# Mutations in a minibinder against Clostridium Prp

The target, ribosomal processing cysteine protease Prp from Clostridium: MVKVGFVRSLGKIVSFKIKGHAMPKEKQLEVDLICSAISAISQTTIIGIEEVLKIKVKYDIDDGFLNLNLEGQTLKDIERCQVLLETMILGLKSVEITYGKYIKVEIEEV

The starting design, an 82-residue minibinder: SKAAKKELEDAIDSLEDLIDEVDKDEKLKEDKIYKAFKRAAKAIIARGEANVDNEDDDIKEALVLMLNNIKAVIEEFVKLNQ

Co-folded model of the target and the binder:
């Protein structure tokens, strides 16, 4: 199962973490396609923030782990990221509706 | 700018055209994986449409990137299921 956690603080998404693998024993093609969609949505969000918006964020990518944190960013830059982060949430939740066995999306209010 | 707005509109239209084309295929349009990808694409399209008049050209460009990548996911699905 892939677990996606967003943190919202004072109405703004300030971080996310993606952990795990979608690994049912059957239907390897289905798993590969679902993982491709999750990766496309999440990695293009990071690329959009860093390469297009030119905002240097703290992020880590490792096997079965992806996180991004807006700590230390200005309020203006956090606001500019919201369009992309909210789009990421909606895209991943759209996949979760059908494939909630493979992906879980949660938003924590702090 | 007019150029960034047009690029976003074109990316939206291109993804919508792909969805319309896949929806003509009686087998693929009912495929469970496709339906999930279509739902994700429609959500991203809605965010693109809400931002066509955004003054920040870089936000529009970043949304173009997201639209093109979800389009590529659907295109790969089609290739593997033809």
């Amino acid at each position: 199962m892939v677990k996606v956690g967003f943190v919202r603080s004072l109405g703004k998404i300030v971080s996310f973490k993606i952990k795990g693998h979608a690994m049912p024993k059957e239907k390897q093609l289905e798993v590969d396609l679902i993982c491709s969609a999750i990766s496309a949505i999440s990695q293009t969000t990071i690329i959009g923030i860093e390469e297009v918006l030119k905002i240097k964020v703290k992020y880590d990518i490792d096997d079965g782990f992806l996180n991004l944190n807006l700590e230390g960013q200005t309020l203006k830059d956090i606001e500019r990221c919201q369009v992309l982060l909210e789009t990421m949430i909606l895209g991943l939740k759209s996949v979760e509706i059908t494939y909630g066995k493979y992906i879980k999306v949660e938003i924590e209010e702090v | 700018s007019k150029a960034a707005k047009k690029e976003l509109e074109d990316a939206i239209d291109s993804l919508e055209d792909l969805i319309d084309e896949v929806d003509k295929d009686e087998k693929l349009k009912e495929d469970k994986i496709y339906k999930a990808f279509k739902r994700a694409a429609k959500a991203i399209i809605a965010r693109g449409e809400a931002n066509v008049d955004n003054e920040d050209d870089d936000i529009k460009e970043a949304l173009v990137l997201m639209l093109n990548n979800i389009k590529a996911v659907i295109e790969e699905f089609v290739k593997l299921n033809q």

The site is a largely helical surface of the target, where nonpolar residues such as Leu33, Val52, Val83, Leu84 and Leu90 lie among Thr44, Arg80, Thr87, Ser94, Thr98 and the loop residue Tyr99. The binder meets it with helices 2 and 3 and the loop between them.

Every structure and binding effect described here is a computational prediction, not a measurement. Each mutant is built on and compared with the reference, the best design so far, which is initially the starting design. Mutations, always in the binder, carry forward only when a mutant becomes the reference.

## p.Ile59Phe

Binder Ile59, in helix 3, rests against target Val83. The predicted consequence of p.Ile59Phe is greatly weakened binding. No reliable bound arrangement emerges, perhaps because a rigid ring cannot fit where the branched chain sits.

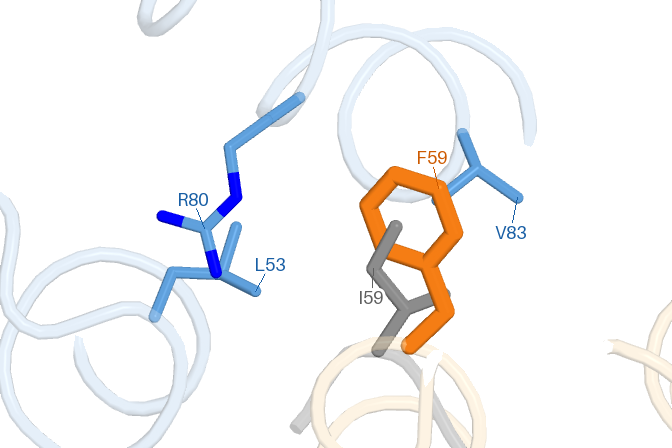
Close-up of p.Ile59Phe with target Leu53, Arg80 and Val83, showing the old side chain in gray, the new one in orange and target residues in blue. These views use one predicted model apiece and draw its polar contacts as dashes; the discussion ignores those that don't recur across predictions.

## p.Ile33Leu and p.Arg47Leu

In helix 2, binder Ile33 touches target Glu30, Leu33 and Tyr99, while binder Arg47 hydrogen-bonds to target Thr87 and lies against Leu90. The pair yields a binder predicted to grip far less firmly than the reference. Binder Leu33 adds target Ile34, but Leu47 cannot hydrogen-bond, and binder Ala43 leaves target Leu90. Either mutation could be responsible.

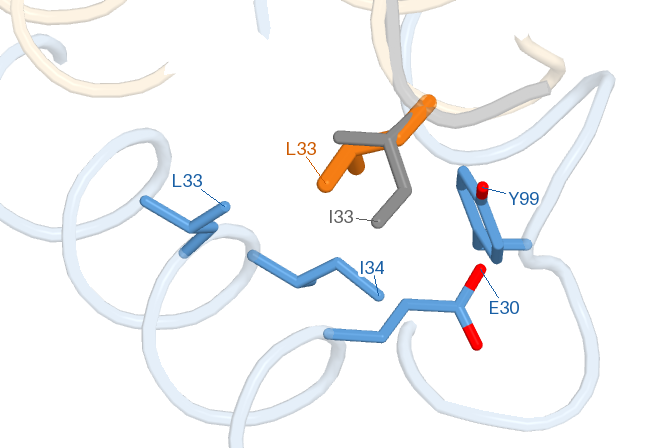
Close-up of p.Ile33Leu with target Glu30, Leu33, Ile34 and Tyr99.

## p.Leu63Arg

Binder Leu63, in helix 3, nestles against target Val83 and Leu84. What p.Leu63Arg does is sharply reduce predicted binding. The model finds no convincing placement, probably because burying a charge against these nonpolar residues is costly.

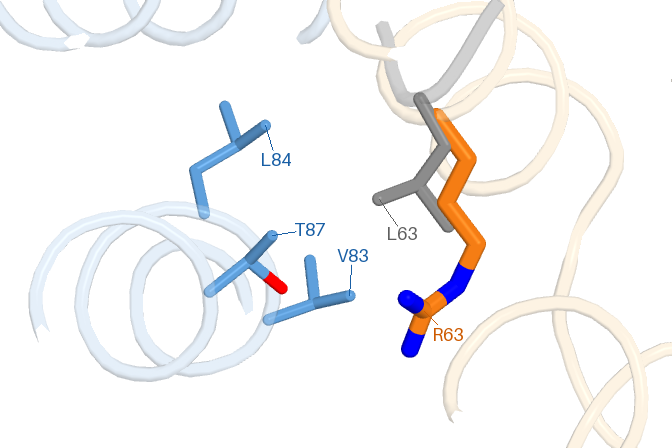
Close-up of p.Leu63Arg with target Val83, Leu84 and Thr87.

## p.Ala43Ile and p.Asp56Gln

Binder Ala43, in helix 2, touches target Leu90, and the binder's loop residue Asp56 forms a salt bridge with target Arg80. The computed consequence is much weaker binding, with no dependable docking. Crowding by Ile43, loss of the charge pair, or both could explain it.

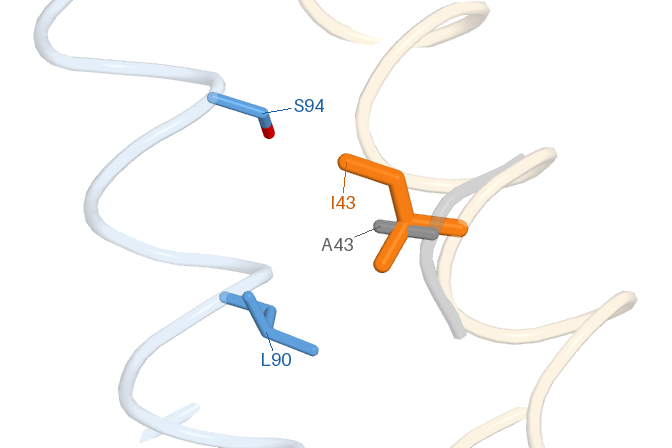
Close-up of p.Ala43Ile with target Leu90 and Ser94.

## p.Ile59Tyr

The contact between binder Ile59 and target Val83 changes again. p.Ile59Tyr yields a binder expected to hold the target far less firmly than the reference. As with phenylalanine, the complex is unresolved, suggesting that aromatic rings fit poorly here, with or without a hydroxyl.

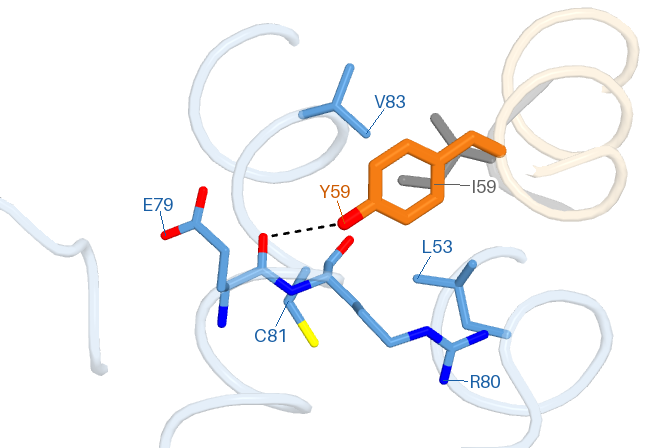
Close-up of p.Ile59Tyr with target Leu53, Arg80 and Val83.

## p.Arg47Ala and p.Ala62Gly

Binder Arg47 engages target Thr87 and Leu90, and binder Ala62, in helix 3, sits against target Gly48, Val52 and Leu84. Together the mutations leave predicted binding about as it was, and the reference stays.

Ala47 retains only Thr87, and Gly62 merely grazes Val52 and Leu84. Binder Asn51, Leu63 and Met66 pick up target Val83, Thr87 and Thr44, respectively, which may compensate. The arginine's hydrogen bond appears dispensable in this combination.

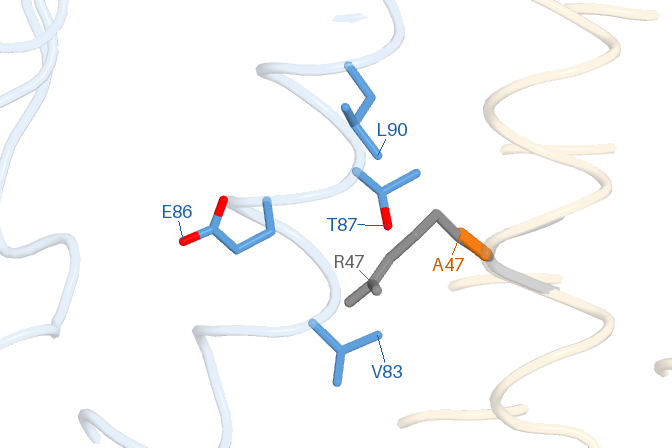
Close-up of p.Arg47Ala with target Val83, Glu86, Thr87 and Leu90.

## p.Phe37Met and p.Asp56Phe

Binder Phe37, in helix 2, covers target Leu33, Ile34 and Ala37, while binder Asp56 pairs with target Arg80. The predicted consequence is severely weakened binding. Met37 keeps only Leu33, Phe56 finds no lasting partner, and binder Glu61 leaves target Val52. The lost salt bridge is a plausible cause, but it is not isolated.

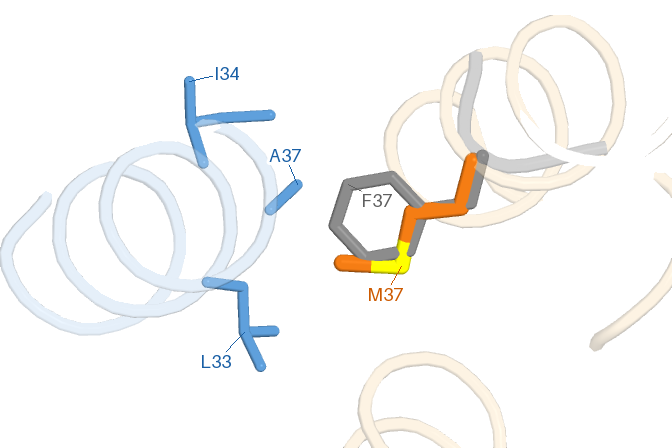
Close-up of p.Phe37Met with target Leu33, Ile34 and Ala37.

## p.Ala36Glu

Binder Ala36, in helix 2, tucks against target Thr98 and Tyr99. p.Ala36Glu yields a binder whose modelled grip is far looser than the reference's. Its position on the target becomes uncertain, likely because a space suited to a methyl group cannot take a longer, charged chain.

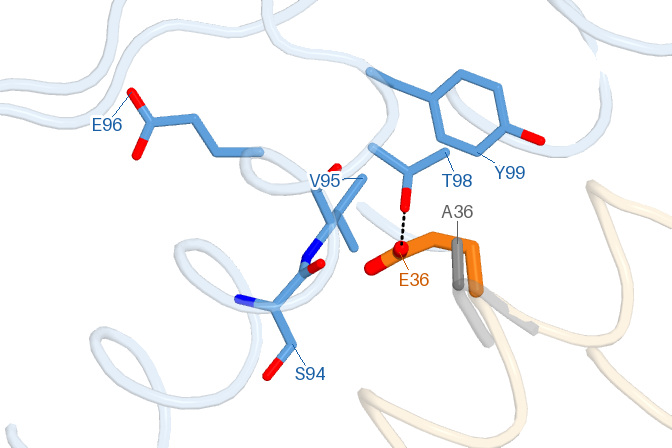
Close-up of p.Ala36Glu with target Ser94, Val95, Thr98 and Tyr99.

## p.Ile33Val and p.Ala62Ile

Binder Ile33 meets target Glu30, Leu33 and Tyr99, and binder Ala62 meets target Gly48, Val52 and Leu84. What this pair does is cut predicted binding steeply.

Val33 keeps the backbone hydrogen bond to Tyr99 but no longer packs against it. Ile62 reaches target Leu53, while binder Asp58, Leu63 and Leu65 lose target Leu53, Leu84 and Thr44, respectively. The added bulk may displace helix 3, though valine could also contribute.

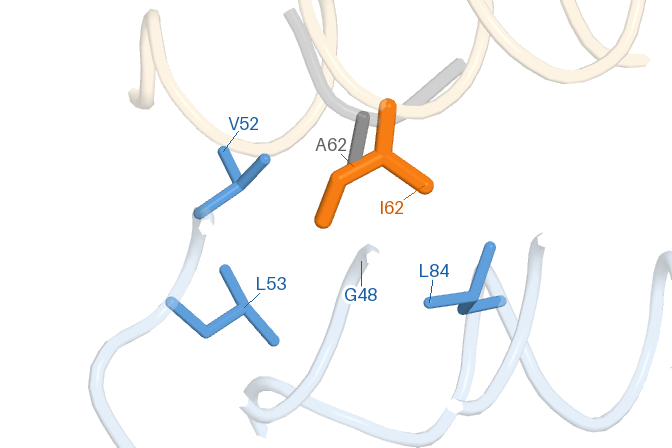
Close-up of p.Ala62Ile with target Gly48, Val52, Leu53 and Leu84.

## p.Arg47Tyr and p.Ala62Gly

Binder Arg47 contacts target Thr87 and Leu90, and binder Ala62 faces target Gly48, Val52 and Leu84. The expected consequence is far weaker binding, with no trustworthy complex. Since Gly62 is tolerated alongside Ala47, tyrosine is the likely problem, its ring perhaps too bulky for this spot.

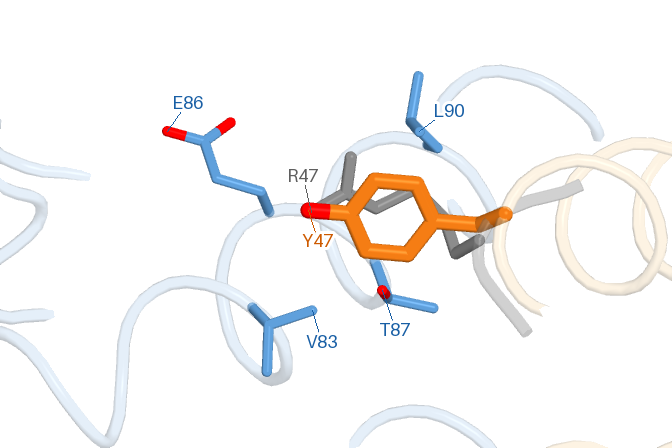
Close-up of p.Arg47Tyr with target Val83, Glu86, Thr87 and Leu90.

## p.Leu63Ala and p.Val73Phe

In helix 3, binder Leu63 touches target Val83 and Leu84, and binder Val73 touches target Ala37. These mutations yield a binder predicted to grip much less firmly than the reference.

Ala63 has no consistent contact, whereas Phe73 spreads over target Ser36, Ala37 and Ala40. Binder Arg47 loses its hydrogen bond to target Thr87, and packing thins at binder Ala36 and Phe37. A cavity at one end and extra bulk at the other may tilt the binder.

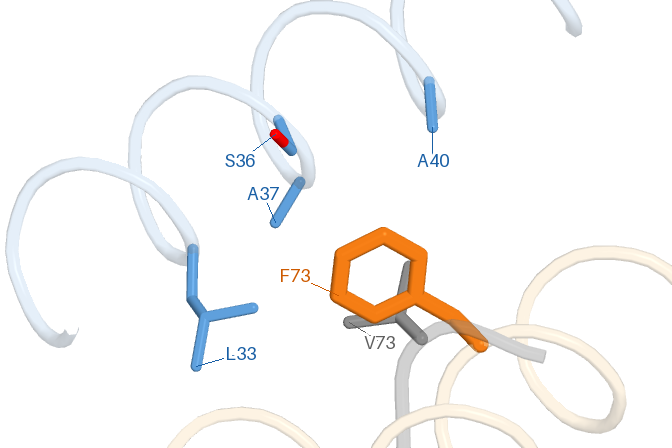
Close-up of p.Val73Phe with target Leu33, Ser36, Ala37 and Ala40.

## p.Arg39Tyr and p.Arg47Lys

Binder Arg39, in helix 2, hydrogen-bonds to target Thr98 and the Ser94 backbone and leans on Ile97; binder Arg47 hydrogen-bonds to target Thr87. What the pair does is reduce predicted binding. Tyr39 only brushes Ser94, and Lys47 trades the Thr87 bond for a salt bridge with target Glu86. That bridge apparently cannot offset the losses.

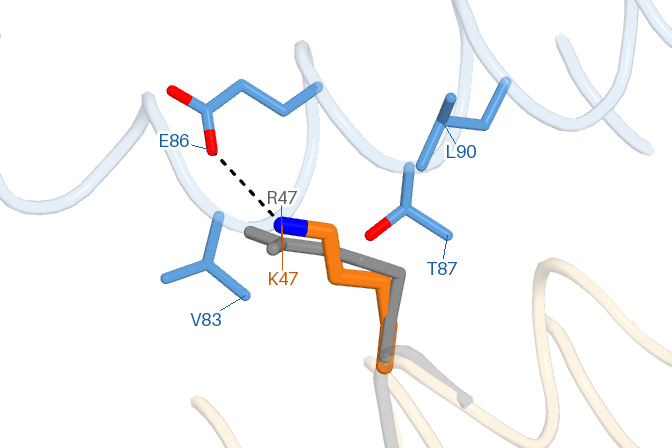
Close-up of p.Arg47Lys with target Val83, Glu86, Thr87 and Leu90.

## p.Asp56Gln and p.Phe77Leu

Binder Asp56 pairs with target Arg80, and binder Phe77, in helix 3, skims target Leu33. The computed consequence is weakened binding. Gln56 offers Arg80 a neutral hydrogen bond and Leu77 remains marginal, so the missing charge is a reasonable suspect. This mutant still docks, hinting that Ile43 drives the earlier loss of docking with Gln56.

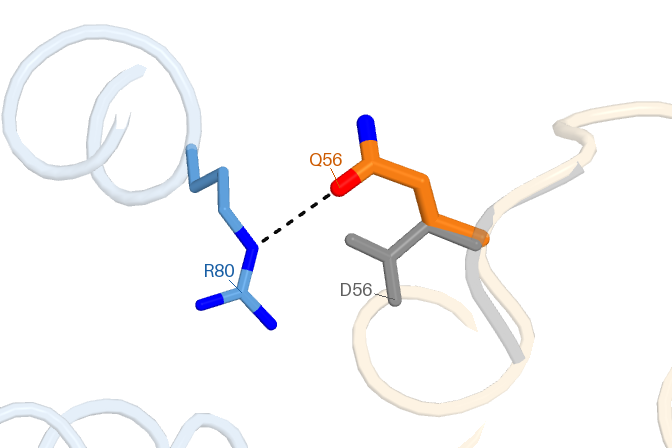
Close-up of p.Asp56Gln with target Arg80.

## p.Ala40Gly and p.Ile59Asp

Binder Ala40, in helix 2, lies on target Gly91, and binder Ile59 on target Val83. The mutations yield a binder expected to grip far more weakly than the reference. No clear binding mode remains. Glycine may loosen the helix, and aspartate puts a charge against a nonpolar partner; their effects cannot be separated.

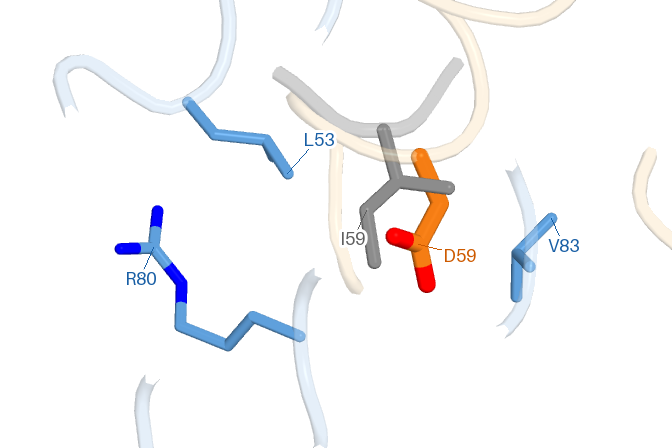
Close-up of p.Ile59Asp with target Leu53, Arg80 and Val83.

## p.Glu61His and p.Val73Ile

In helix 3, binder Glu61 rests on target Val52, and binder Val73 on target Ala37. What these mutations do is lower predicted binding. His61 hardly reaches Val52, yet Ile73 adds target Ala40, and binder Met66 and Asn69 engage target Thr44. The contacts do not readily explain the decline.

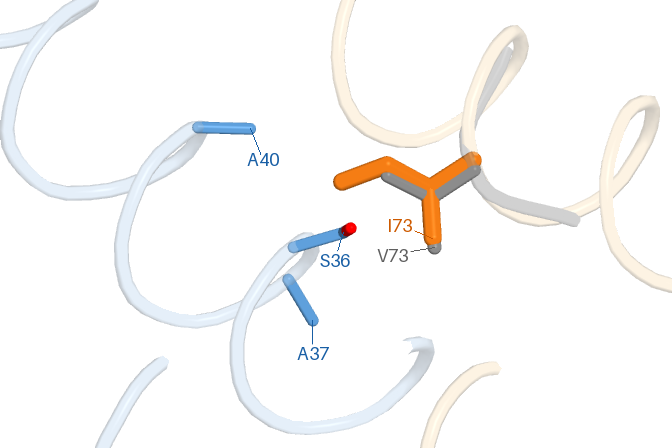
Close-up of p.Val73Ile with target Ser36, Ala37 and Ala40.

## p.Arg47Gln

Binder Arg47 hydrogen-bonds to target Thr87 and packs against it and Leu90. The predicted consequence of p.Arg47Gln is greatly strengthened binding, and this mutant becomes the reference.

Gln47 makes the same contacts, so they alone do not explain the gain. A shorter, neutral amide may keep the hydrogen bond without the cost of partly burying a charge. That would fit alanine breaking even, as it sheds both bond and charge, although leucine's poor showing in a double mutant remains unexplained.

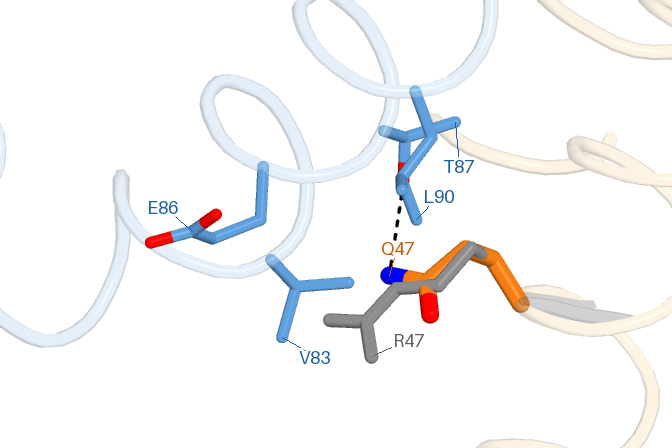
Close-up of p.Arg47Gln with target Val83, Glu86, Thr87 and Leu90.

## p.Ile33Leu and p.Leu80Ala

Binder Ile33 touches target Glu30, Leu33 and Tyr99, while binder Leu80, late in helix 3, grazes target Leu29 and Leu33. The pair yields a binder predicted to grip more firmly than the reference, which it replaces, keeping Gln47.

Binder Leu33 adds target Ile34 as binder Phe37 loses it. Ala80 settles on target Leu29, and binder Glu76 and Phe77 close onto target Leu33. The smaller residue may let helix 3 approach, though neither mutation earns sole credit. This result also points to Leu47 as the liability in the earlier p.Ile33Leu mutant.

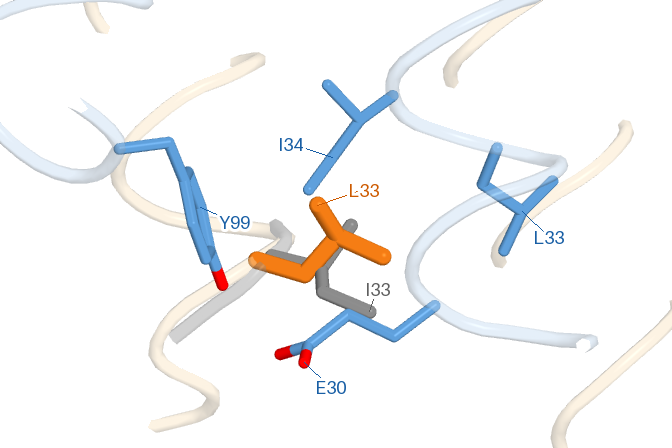
Close-up of p.Ile33Leu with target Glu30, Leu33, Ile34 and Tyr99.

## p.Ala80Ser

Binder Ala80 sits against target Leu29. What p.Ala80Ser does, basically, is leave predicted binding as it was, so the reference keeps alanine. Ser80 retains the contact, suggesting that small size matters more than polarity here.

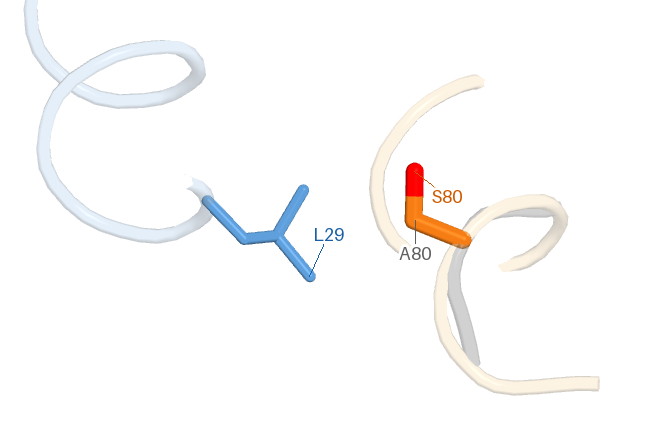
Close-up of p.Ala80Ser with target Leu29.

## p.Phe37Leu and p.Asn69Gly

In the reference, binder Phe37 contacts target Leu33 and Ala37, and binder Asn69, in helix 3, only skirts target Ala40 and Thr44. The modelled consequence is strengthened binding, making this mutant the reference.

Both new residues make little contact. However, binder Met66 gains target Leu84 and Met88, and binder Val73 gains target Ser36, while binder Leu65 leaves target Thr44 and Ile47, and binder Leu33 leaves target Ile34. Trimming both side chains may let helix 3 reseat around Met66.

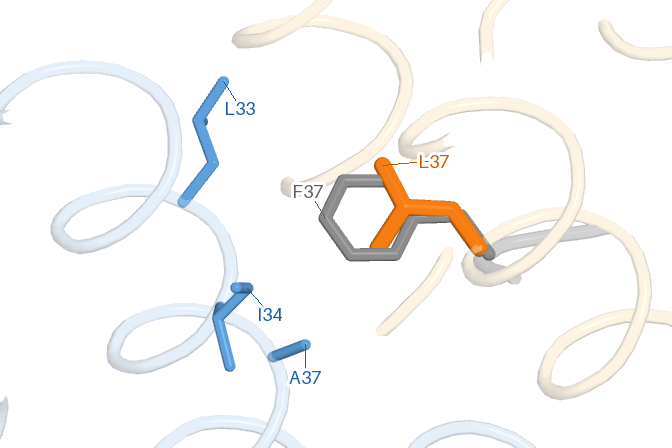
Close-up of p.Phe37Leu with target Leu33, Ile34 and Ala37.

## The resulting design

The best design carries p.Ile33Leu, p.Phe37Leu, p.Arg47Gln, p.Asn69Gly and p.Leu80Ala. Its interface is confidently modelled, and it is predicted to bind far better than the starting design.

Its sequence: SKAAKKELEDAIDSLEDLIDEVDKDEKLKEDKLYKALKRAAKAIIAQGEANVDNEDDDIKEALVLMLNGIKAVIEEFVKANQ

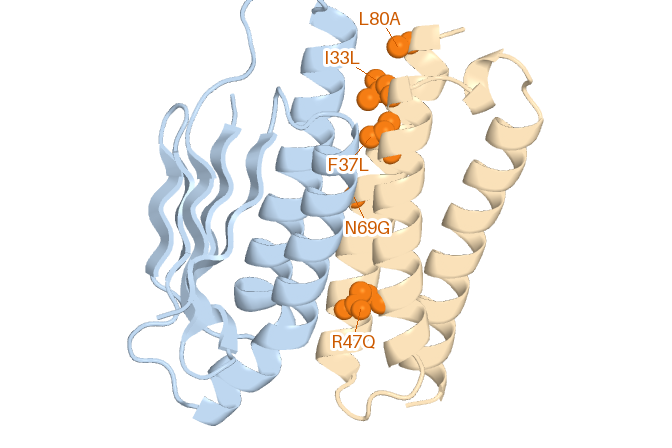
The whole final complex, with the target in pale blue, the binder in pale orange and side chains that differ from the start as orange spheres.

## What the target wants from a binder

The predictions favor a nonpolar, non-aromatic core on binder helix 3: Ile59 and Leu63 against target Val83, with Leu63 also on Leu84, and Met66 reaching target Thr44, Leu84, Thr87 and Met88. They favor small residues at close approaches, namely binder Ala36 by target Thr98 and Tyr99, Ala80 or Ser80 by target Leu29 and, on evidence from double mutants, alanines at binder positions 40, 43 and 62. Binder Leu33 covers target Leu33 and Tyr99, and the Leu37 and Gly69 pair seems to make room for closer packing nearby.

Among polar contacts, the clearest preference is neutral binder Gln47 at target Thr87. The favored designs also retain binder Arg39 at target Ser94 and Thr98, and binder Asp56 and Asp58 at target Arg80.

The predictions argue against aromatic rings at binder positions 59 and 47, against glutamate at 36 or arginine at 63, and, less certainly, against enlarging 43, 62 or 73 or removing the charge at 56. Extra contacts from a larger side chain are no assurance of better predicted binding.